Client: The target is a TRAM domain-containing protein from Natrialbaceae, possibly just one domain of it, and the binder is an antibody Fv.

Target sequence: MTELTIPRDAGTEEASALVKEHVAVGDKVEIREADRTGGDDVAMTGEVTGIEPGYLELDGQSPKNGSPRYDEIRTVTRVDAETGGH

Starting design: VH: QVQLVQSGAEVKKPGSSVKVSCKASGGTLSVYPVGWVRQAPGQGLEWVGSVYPISGTANYARKFQGRVTITADKSSNIAYMELTSLRFEDTAVYYCARAIILTDVDLDGDLSYRITVWGQGTTVTVSS VL: QSALTQPPSASGSPGQSVTISCTGTYNNIGRANFVSWYQQHAGKVPKLMIFEVSRRGSGVPDRFSGSKSGNTASLTVSGLQAEDEADYYCSSFDSSESVLVFGGGTKLTVL

Predicted structure:
């Protein structure tokens, strides 16, 4: 599994550019977001269904319901690289 | 779109130093590793080293250790490569490159360098 | 001496397939799936064609493909076209040296 880490100082445009270079529509990903209250990172998984200007669409969901905004993303891991299996 | 524009060609004598600049436009270098790759006439690509602008941490190929310094100025969006004690064999085109570094979740210490943006190159000629 | 070994040249006729090999060690090719391939036309800057062994770079046509077996990576150019004539470099991270390394390059000629 290949992981992209978004630098803490990245703005939305920089984070968006990094994500767009790392994923494509149809990829299965695990996204970790920084918890704004200082707690543990929030993890979510899904299939990329859209690469939108402000957010990464997972499973056709809205930004409020499981599709992360680029400026909230800490890591993006591609998880669709299975070896030898069906 | 990010573009990398390098300083102009240099003609240097053996034993001197050269400092090549690399300015980003249309984006920032601050969050990306900046690498340097050289190519001697008729030869292949050779990695020189890199810097992480955020931390200022640099890493150099063993061949250049002790003669090269790679830095970045986050405020001006410019990276630099300085090579000292120049020799005739340092004659080459020097490219700066913006890299993306990826990690393998299951393997410690393994890195992927993906170079999608290259500067136009700076020709350094070492002659007497 | 390059850390990664490529044949110095390769050739094919238009419409044929050509495969370029890149042989290294466990620490630079075999261990991880991080091999990249760069195309360089004469007088031009390099262009990323393949990354992570088999993923195509942006705007790279389907006829470019990559694979790896053991410590050998391969770039295959199918449906060879005149514009594919260029130098090709493999690249990977060497975990024992903690640096990026390149192959010596392969000059691809379209006959």
């Amino acid at each position: 599994m290949t992981e992209l880490t978004i630098p803490r100082d990245a703005g939305t445009e920089e984070a968006s550019a990094l994500v767009k270079e790392h994923v494509a529509v149809g990829d299965k990903v695990e996204i970790r977001e920084a918890d704004r209250t200082g707690g543990d990172d929030v993890a979510m998984t899904g299939e990329v269904t859209g690469i939108e200007p402000g957010y990464l669409e997972l499973d056709g969901q809205s930004p409020k319901n499981g599709s992360p905004r680029y400026d909230e993303i800490r890591t993006v891991t591609r998880v669709d690289a299975e070896t030898g299996g069906h | 779109q990010v573009q990398l524009v390098q300083s102009g060609a240099e003609v240097k004598k053996p034993g001197s130093s050269v400092k090549v600049s690399c300015k980003a436009s249309g984006g920032t270098l601050s969050v990306y590793p900046v690498g340097w790759v050289r190519q001697a006439p008729g030869q292949g690509l050779e990695w020189v080293g890199s810097v992480y602008p955020i931390s200022g941490t640099a890493n150099y190929a063993r061949k250049f250790q002790g003669r090269v310094t790679i830095t970045a100025d986050k405020s001006s969006n410019i990276a630099y490569m300085e090579l000292t004690s120049l020799r005739f064999e340092d004659t080459a085109v020097y490219y700066c490159a913006r890299a993306i570094i990826l990690t393998d979740v299951d393997l410690d210490g393994d890195l992927s360098y993906r170079i999608t943006v290259w500067g136009q190159g700076t020709t350094v000629t070492v002659s007497s | 001496q390059s850390a990664l070994t490529q044949p110095p040249s390769a050739s094919g006729s238009p419409g044929q397939s050509v495969t370029i090999s890149c042989t290294g060690t466990y620490n630079n090719i075999g261990r991880a799936n991080f091999v990249s391939w760069y195309q360089q036309h004469a007088g031009k800057v390099p262009k990323l064609m393949i990354f992570e062994v088999s993923r195509r770079g942006s705007g790279v046509p389907d006829r470019f493909s990559g694979s790896k077996s053991g410590n050998t990576a391969s770039l295959t150019v199918s449906g060879l076209q005149a514009e594919d004539e260029a130098d090709y470099y493999c690249s990977s991270f060497d975990s024992s040296e903690s640096v990026l390394v390149f192959g010596g390059g392969t000059k691809l000629t379209v006959l």

How does the antibody sit?

Consultant: All structures and binding effects here are computed, with none measured in an experiment. Numbering runs sequentially along each chain rather than following an antibody scheme.

CDR-H3 lies along the start of the target, where heavy-chain T103 and V105 form backbone hydrogen bonds with target E3 and M1. Heavy-chain I100 and L102 pack against a target helix and its neighboring strand, while heavy-chain R98 forms a salt bridge with target E21. CDR-H1 covers target P7, D9, E14 and L18. From CDR-L2, light-chain E52 pairs with target R78 and hydrogen-bonds to target T2, and light-chain R55 pairs with target D27.

Client: The first candidate combines heavy-chain D106G with light-chain F34N and F51W. The original residues only graze target M1, T2 and R78, respectively. What happens?

Consultant: It is predicted to bind more weakly than the starting design, which remains the parent. No reliable pose emerges, so the new contacts are unknown. Glycine may loosen CDR-H3, or the aromatic changes may disturb its support from the light chain, but no single substitution can be blamed.

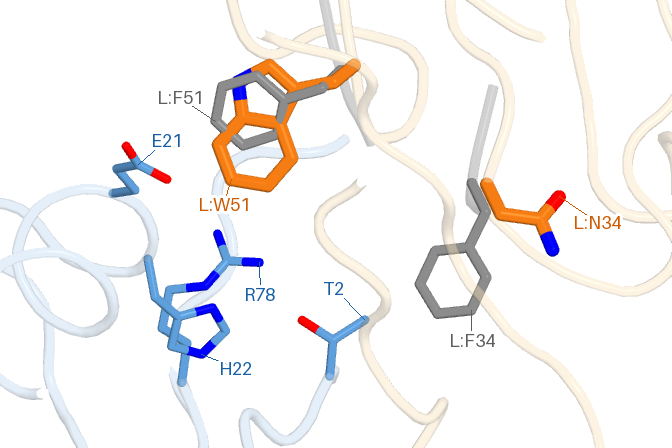
Light-chain F51W and F34N near target T2, E21, H22 and R78, with old side chains in gray, new ones in orange and target residues in blue. Throughout, dashed lines are the polar contacts of just the one model drawn; the text follows the consensus of the predictions, so the two can differ.

Client: What about heavy-chain I100R? That CDR-H3 isoleucine packs against target L18 and E21.

Consultant: This substitution is predicted to destabilize the complex severely and is dropped. Its pose is too uncertain to describe. Although target E21 might seem to invite a positive charge, heavy-chain R98 already pairs with it, and a long, charged side chain probably fits poorly against the nonpolar target L18.

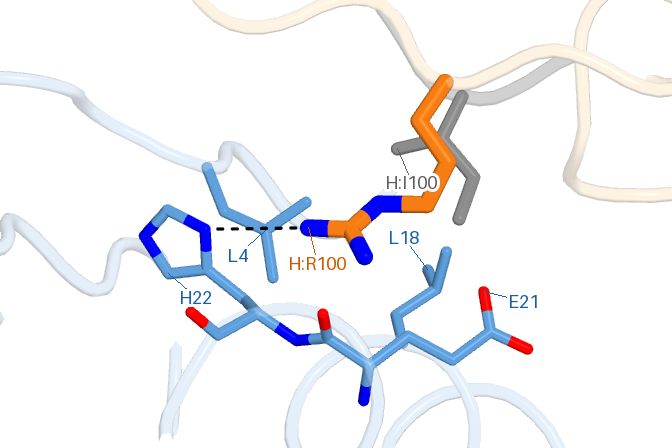
Heavy-chain I100R with target L4, L18, E21 and H22.

Client: In CDR-H1, heavy-chain S30 just brushes target E14. How does S30R fare?

Consultant: The candidate is predicted to bind far more tightly and becomes the parent. The arginine forms a salt bridge with target E14 and a hydrogen bond to the backbone of target D9. Heavy-chain Y32 also gains packing and a hydrogen bond with target E21. Arginine's reach and charge likely suit this acidic spot where loop meets helix.

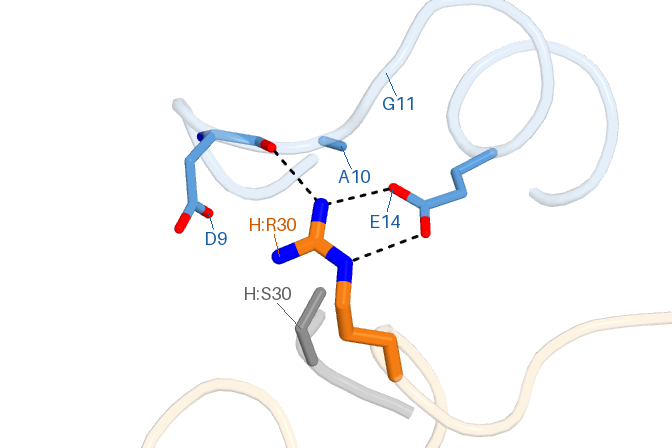
Heavy-chain S30R with target D9, A10, G11 and E14.

Client: Suppose heavy-chain R30Y replaces that arginine, with its links to target D9 and E14.

Consultant: Binding is predicted to be weaker, so the parent keeps arginine. Tyrosine packs against target D9 and hydrogen-bonds to it, and heavy-chain D106 picks up a hydrogen bond to the target M1 backbone. However, the salt bridge disappears, as does the hydrogen bond from heavy-chain Y32 to target E21. Neutral contacts apparently cannot replace the charge pairing.

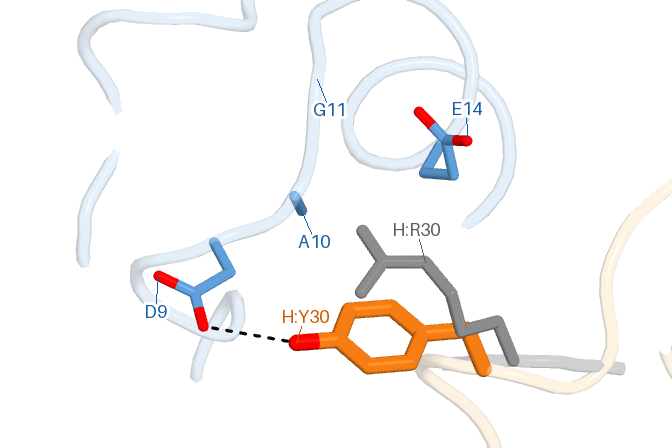
Heavy-chain R30Y with target D9, A10, G11 and E14.

Client: Heavy-chain L102, in CDR-H3, rests against target T2, L4 and H22. What does L102V do?

Consultant: It is predicted to stabilize the complex and is carried forward. Valine packs against target T2 and E3, giving up L4 and H22. Meanwhile, heavy-chain D106 hydrogen-bonds to the target M1 backbone, and light-chain F34 settles against target T2. A shorter, beta-branched residue favors an extended backbone and may let the loop sit better along the target strand.

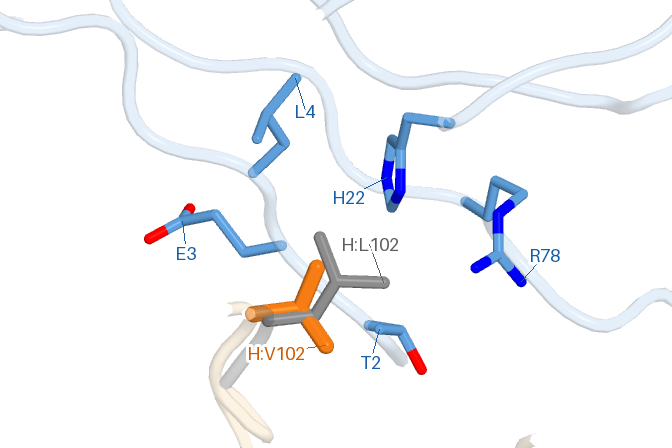
Heavy-chain L102V with target T2, E3, L4, H22 and R78.

Client: And light-chain S98G? That CDR-L3 serine has no stable contact with the target.

Consultant: Predicted binding is essentially unchanged, and the parent stays. Glycine makes no lasting contact either, so this position probably lies too far away to matter much.

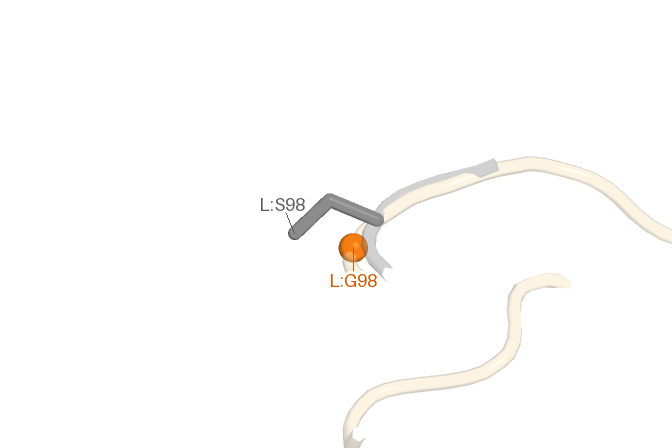
Light-chain S98G, with no target residue close enough to be drawn.

Client: Another candidate has heavy-chain I54L and S55D in CDR-H2, plus I100L. In the parent, heavy-chain I54 packs against target P7 and D9, S55 has no persistent contact, and I100 packs against target E21.

Consultant: Together they are predicted to bind more tightly, and all three enter the parent. Heavy-chain L100 now nestles among target L4, L18, E21 and H22. Heavy-chain L54 keeps only target P7, D55 makes no lasting contact, and V102 loses its packing on target E3. Leucine filling the space between helix and strand is a plausible explanation, including surface left uncovered by L102V, but the three substitutions are not tested separately.

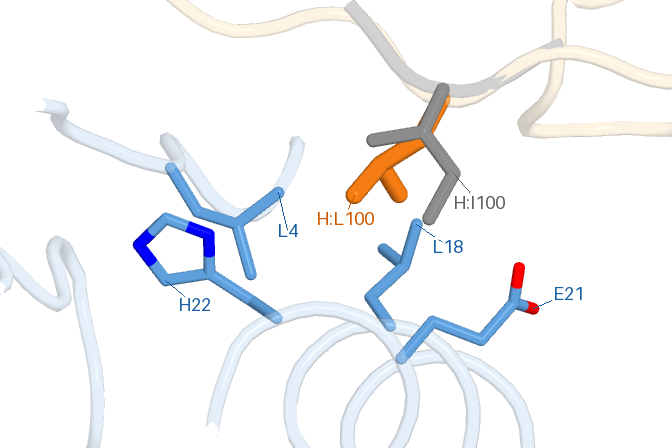
Heavy-chain I100L with target L4, L18, E21 and H22.

Client: Heavy-chain R30 now forms salt bridges with target D9 and E14 and still reaches the D9 backbone. What follows from R30E?

Consultant: The prediction is a less stable complex, so arginine stays. Glutamate loses those interactions and puts a negative charge near target E14. Lost attraction and added repulsion probably both contribute.

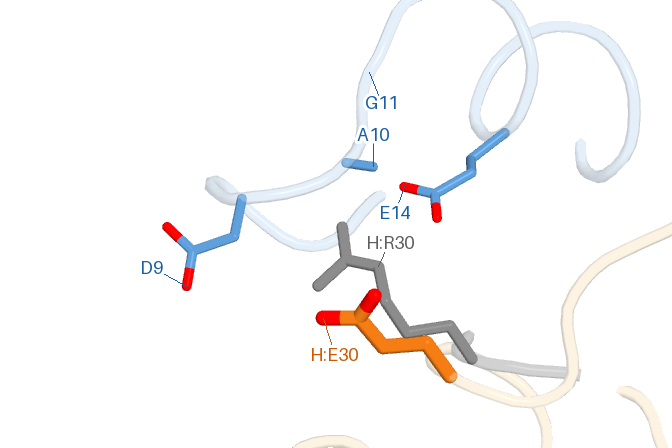
Heavy-chain R30E with target D9, A10, G11 and E14.

Client: What about heavy-chain R30S, exchanging the same arginine for the original serine?

Consultant: That candidate is predicted to bind more weakly than the parent and is set aside. Serine hydrogen-bonds to target E14 but does not engage D9. Since serine, tyrosine and glutamate all fall short, the likely requirement is a positive charge with enough reach.

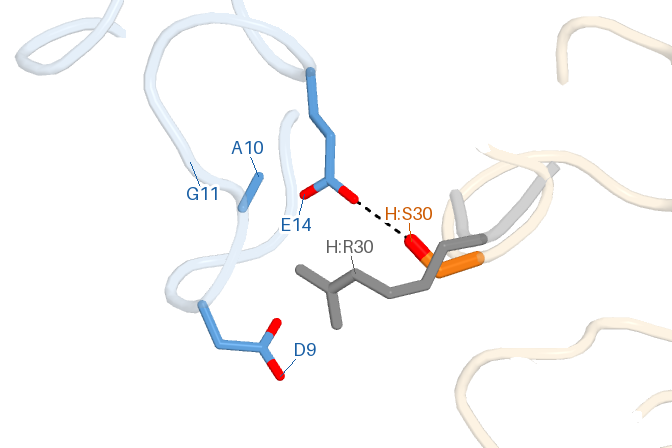
Heavy-chain R30S with target D9, A10, G11 and E14.

Client: Heavy-chain P33 sits in CDR-H1 without consistently touching the target. How does P33V compare?

Consultant: It is predicted to bind about as well as the parent and is not kept. Valine also stays clear of the target. The hydrogen bond from heavy-chain D106 to target M1 is lost, hinting that it contributes little.

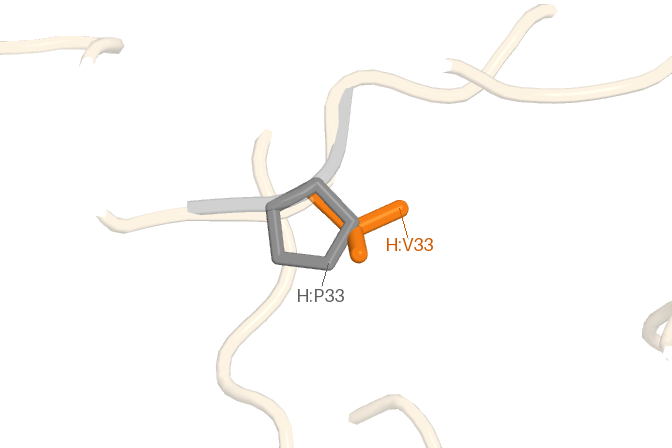
Heavy-chain P33V, with no target residue near enough to show.

Client: Take heavy-chain D106T and D110A with light-chain S98G. Of the old residues, only heavy-chain D106 has a stable contact, its hydrogen bond to the target M1 backbone.

Consultant: The predicted stability of the complex hardly moves, so the parent stands. None of the new residues holds a contact with the target, though heavy-chain V102 regains packing on target E3. Neither CDR-H3 aspartate appears essential.

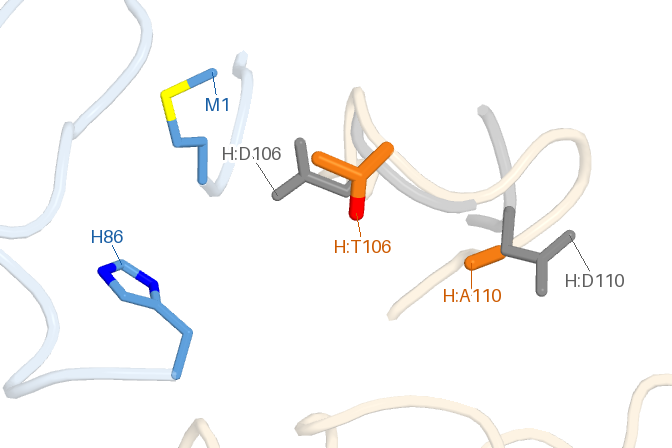
Heavy-chain D106T and D110A with target M1 and H86.

Client: What of light-chain V99I, at another CDR-L3 position with no regular target contact?

Consultant: No real change in binding is predicted, and valine stays. The extra methylene group of isoleucine finds no target surface to pack against.

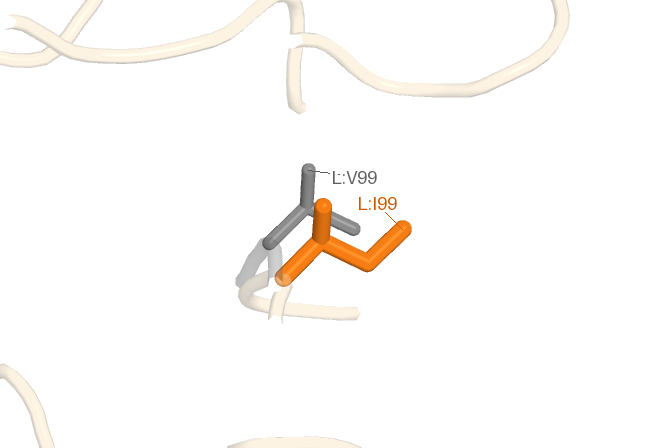
Light-chain V99I, with no target residue within drawing range.

Client: And heavy-chain D106T alone, replacing the aspartate that bonds to the target M1 backbone?

Consultant: This leaves predicted binding about level, and the parent is retained. Threonine makes no lasting contact, which supports the idea that this hydrogen bond is dispensable. At the end of the target chain, water may serve nearly as well as a partner.

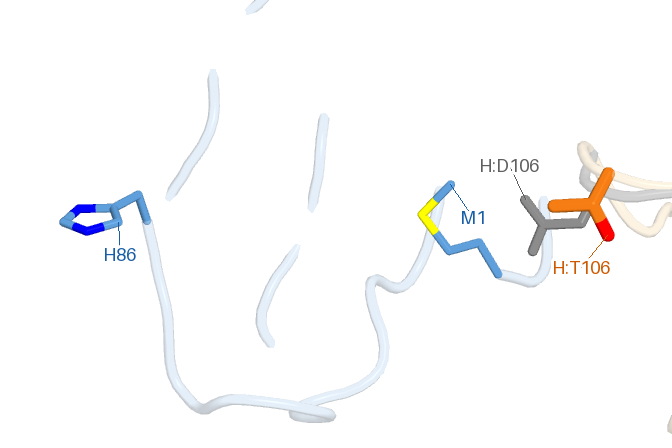
Heavy-chain D106T with target M1 and H86.

Client: Consider heavy-chain R30Y, L54F and V105N together. The arginine pairs with target D9 and E14, and the leucine packs against target P7. The valine packs against target M1 and E3 and shares a backbone hydrogen bond with M1.

Consultant: The combination is predicted to destabilize the complex and is not adopted. Heavy-chain Y30 only skims target E14, while F54 still packs against target P7. Heavy-chain N105 keeps the backbone bond and E3 packing and adds hydrogen bonds to target E3 and T77, but loses packing on M1. R30Y alone is unfavorable in an earlier parent, so it may explain the decline, and the effects of the other two remain unresolved.

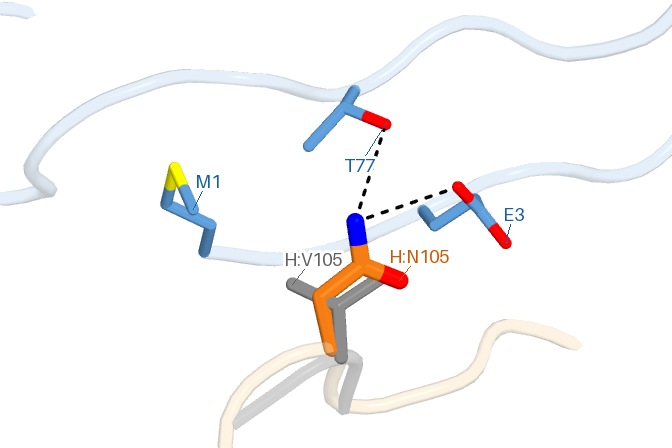
Heavy-chain V105N with target M1, E3 and T77.

Client: Heavy-chain T57, in CDR-H2, makes no sustained contact. What does T57E bring?

Consultant: Binding is predicted to stay much the same, so the substitution is left out. Glutamate does not engage the target either, and is probably too distant from the acidic patch to be repelled much.

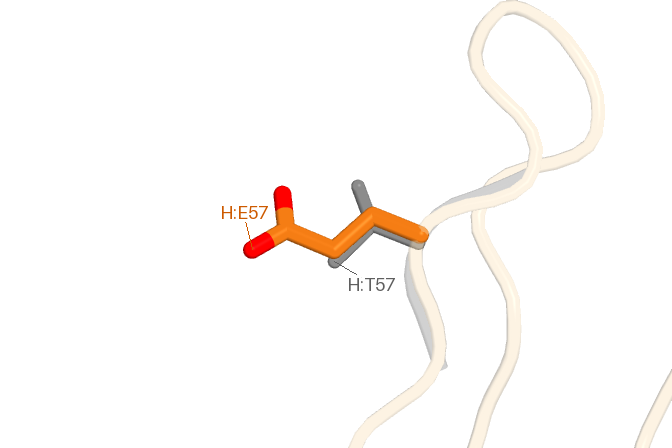
Heavy-chain T57E, with no target residue close enough to appear.

Client: How about heavy-chain L54K, where the leucine packs against target P7?

Consultant: The candidate is predicted to bind about as tightly as the parent, which keeps leucine. Lysine preserves the packing and adds a salt bridge with target D9. The contacts do not explain the lack of gain, though heavy-chain R30 already pairs with that aspartate, and an exposed salt bridge may only just repay the cost of displacing water.

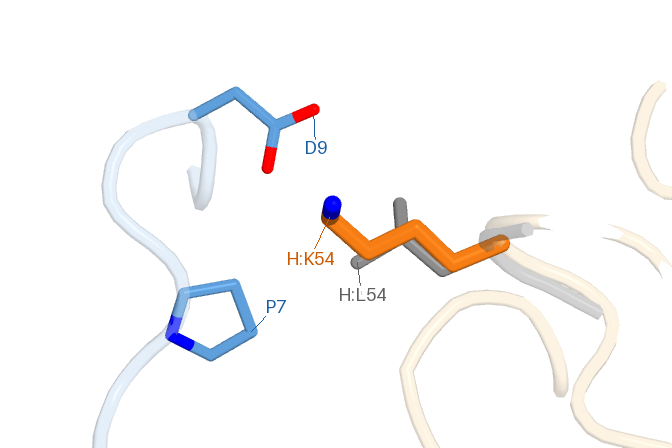
Heavy-chain L54K with target P7 and D9.

Client: What happens with heavy-chain Y52W and V102I plus light-chain E52K? Heavy-chain Y52 grazes target P7, and V102 packs against target T2. Light-chain E52 packs against and hydrogen-bonds to target T2 and forms a salt bridge with target R78.

Consultant: This candidate is predicted to bind far more weakly, and the parent stays. No trustworthy pose is available. Placing lysine opposite target R78 would turn attraction into repulsion, making it a natural suspect, but either bulkier heavy-chain residue could also crowd the interface.

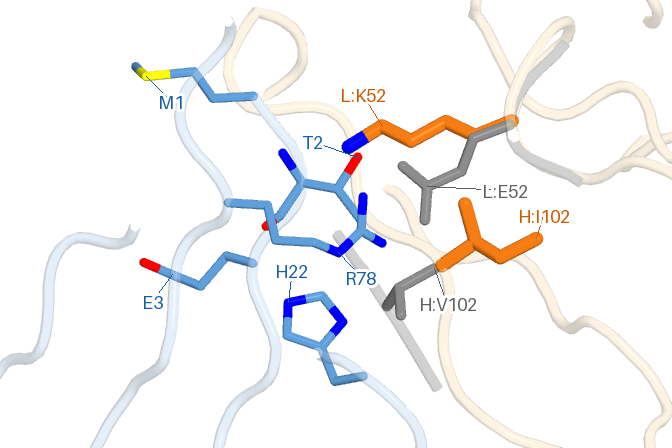
Light-chain E52K and heavy-chain V102I, laid onto the parent's pose, with target M1, T2, E3, H22 and R78.

Client: Which design comes out best overall?

Consultant: The one carrying heavy-chain S30R, I54L, S55D, I100L and L102V, with the light chain unchanged. It is predicted to bind far more tightly than the starting design, and its interface is modelled with confidence.

Final design: VH: QVQLVQSGAEVKKPGSSVKVSCKASGGTLRVYPVGWVRQAPGQGLEWVGSVYPLDGTANYARKFQGRVTITADKSSNIAYMELTSLRFEDTAVYYCARALIVTDVDLDGDLSYRITVWGQGTTVTVSS VL: QSALTQPPSASGSPGQSVTISCTGTYNNIGRANFVSWYQQHAGKVPKLMIFEVSRRGSGVPDRFSGSKSGNTASLTVSGLQAEDEADYYCSSFDSSESVLVFGGGTKLTVL

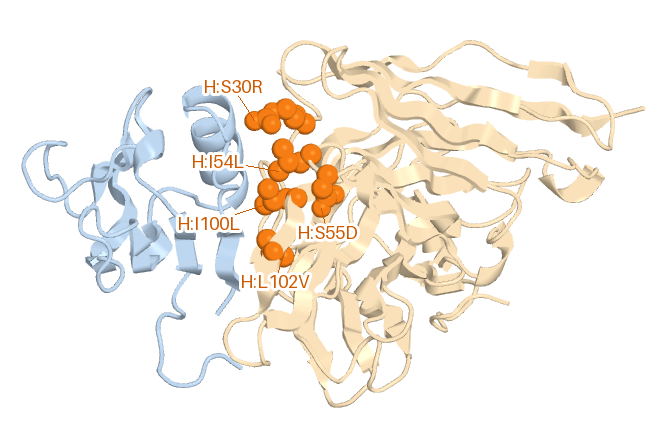
The whole final complex, with the target in pale blue, the binder in pale orange and side chains that differ from the start as orange spheres.

Client: So what does this target want from a binder?

Consultant: The predictions most clearly favor a long, positive side chain at heavy-chain 30, facing target D9 and E14. They favor a nonpolar residue at heavy-chain 100, with leucine covering target L4, L18, E21 and H22, and compact valine over leucine at heavy-chain 102 beside target T2.

The favored design also preserves the backbone pairing of heavy-chain T103 and V105 with target E3 and M1, the hold of heavy-chain Y32 and R98 on target E21, and the salt bridges from light-chain E52 and R55 to target R78 and D27. Those contacts are not tested individually.

The predictions argue against neutral or acidic residues at heavy-chain 30 and arginine at heavy-chain 100, and less certainly against reversing the charge at light-chain 52. They show little to gain from substitutions away from the target, or from adding another positive partner for target D9.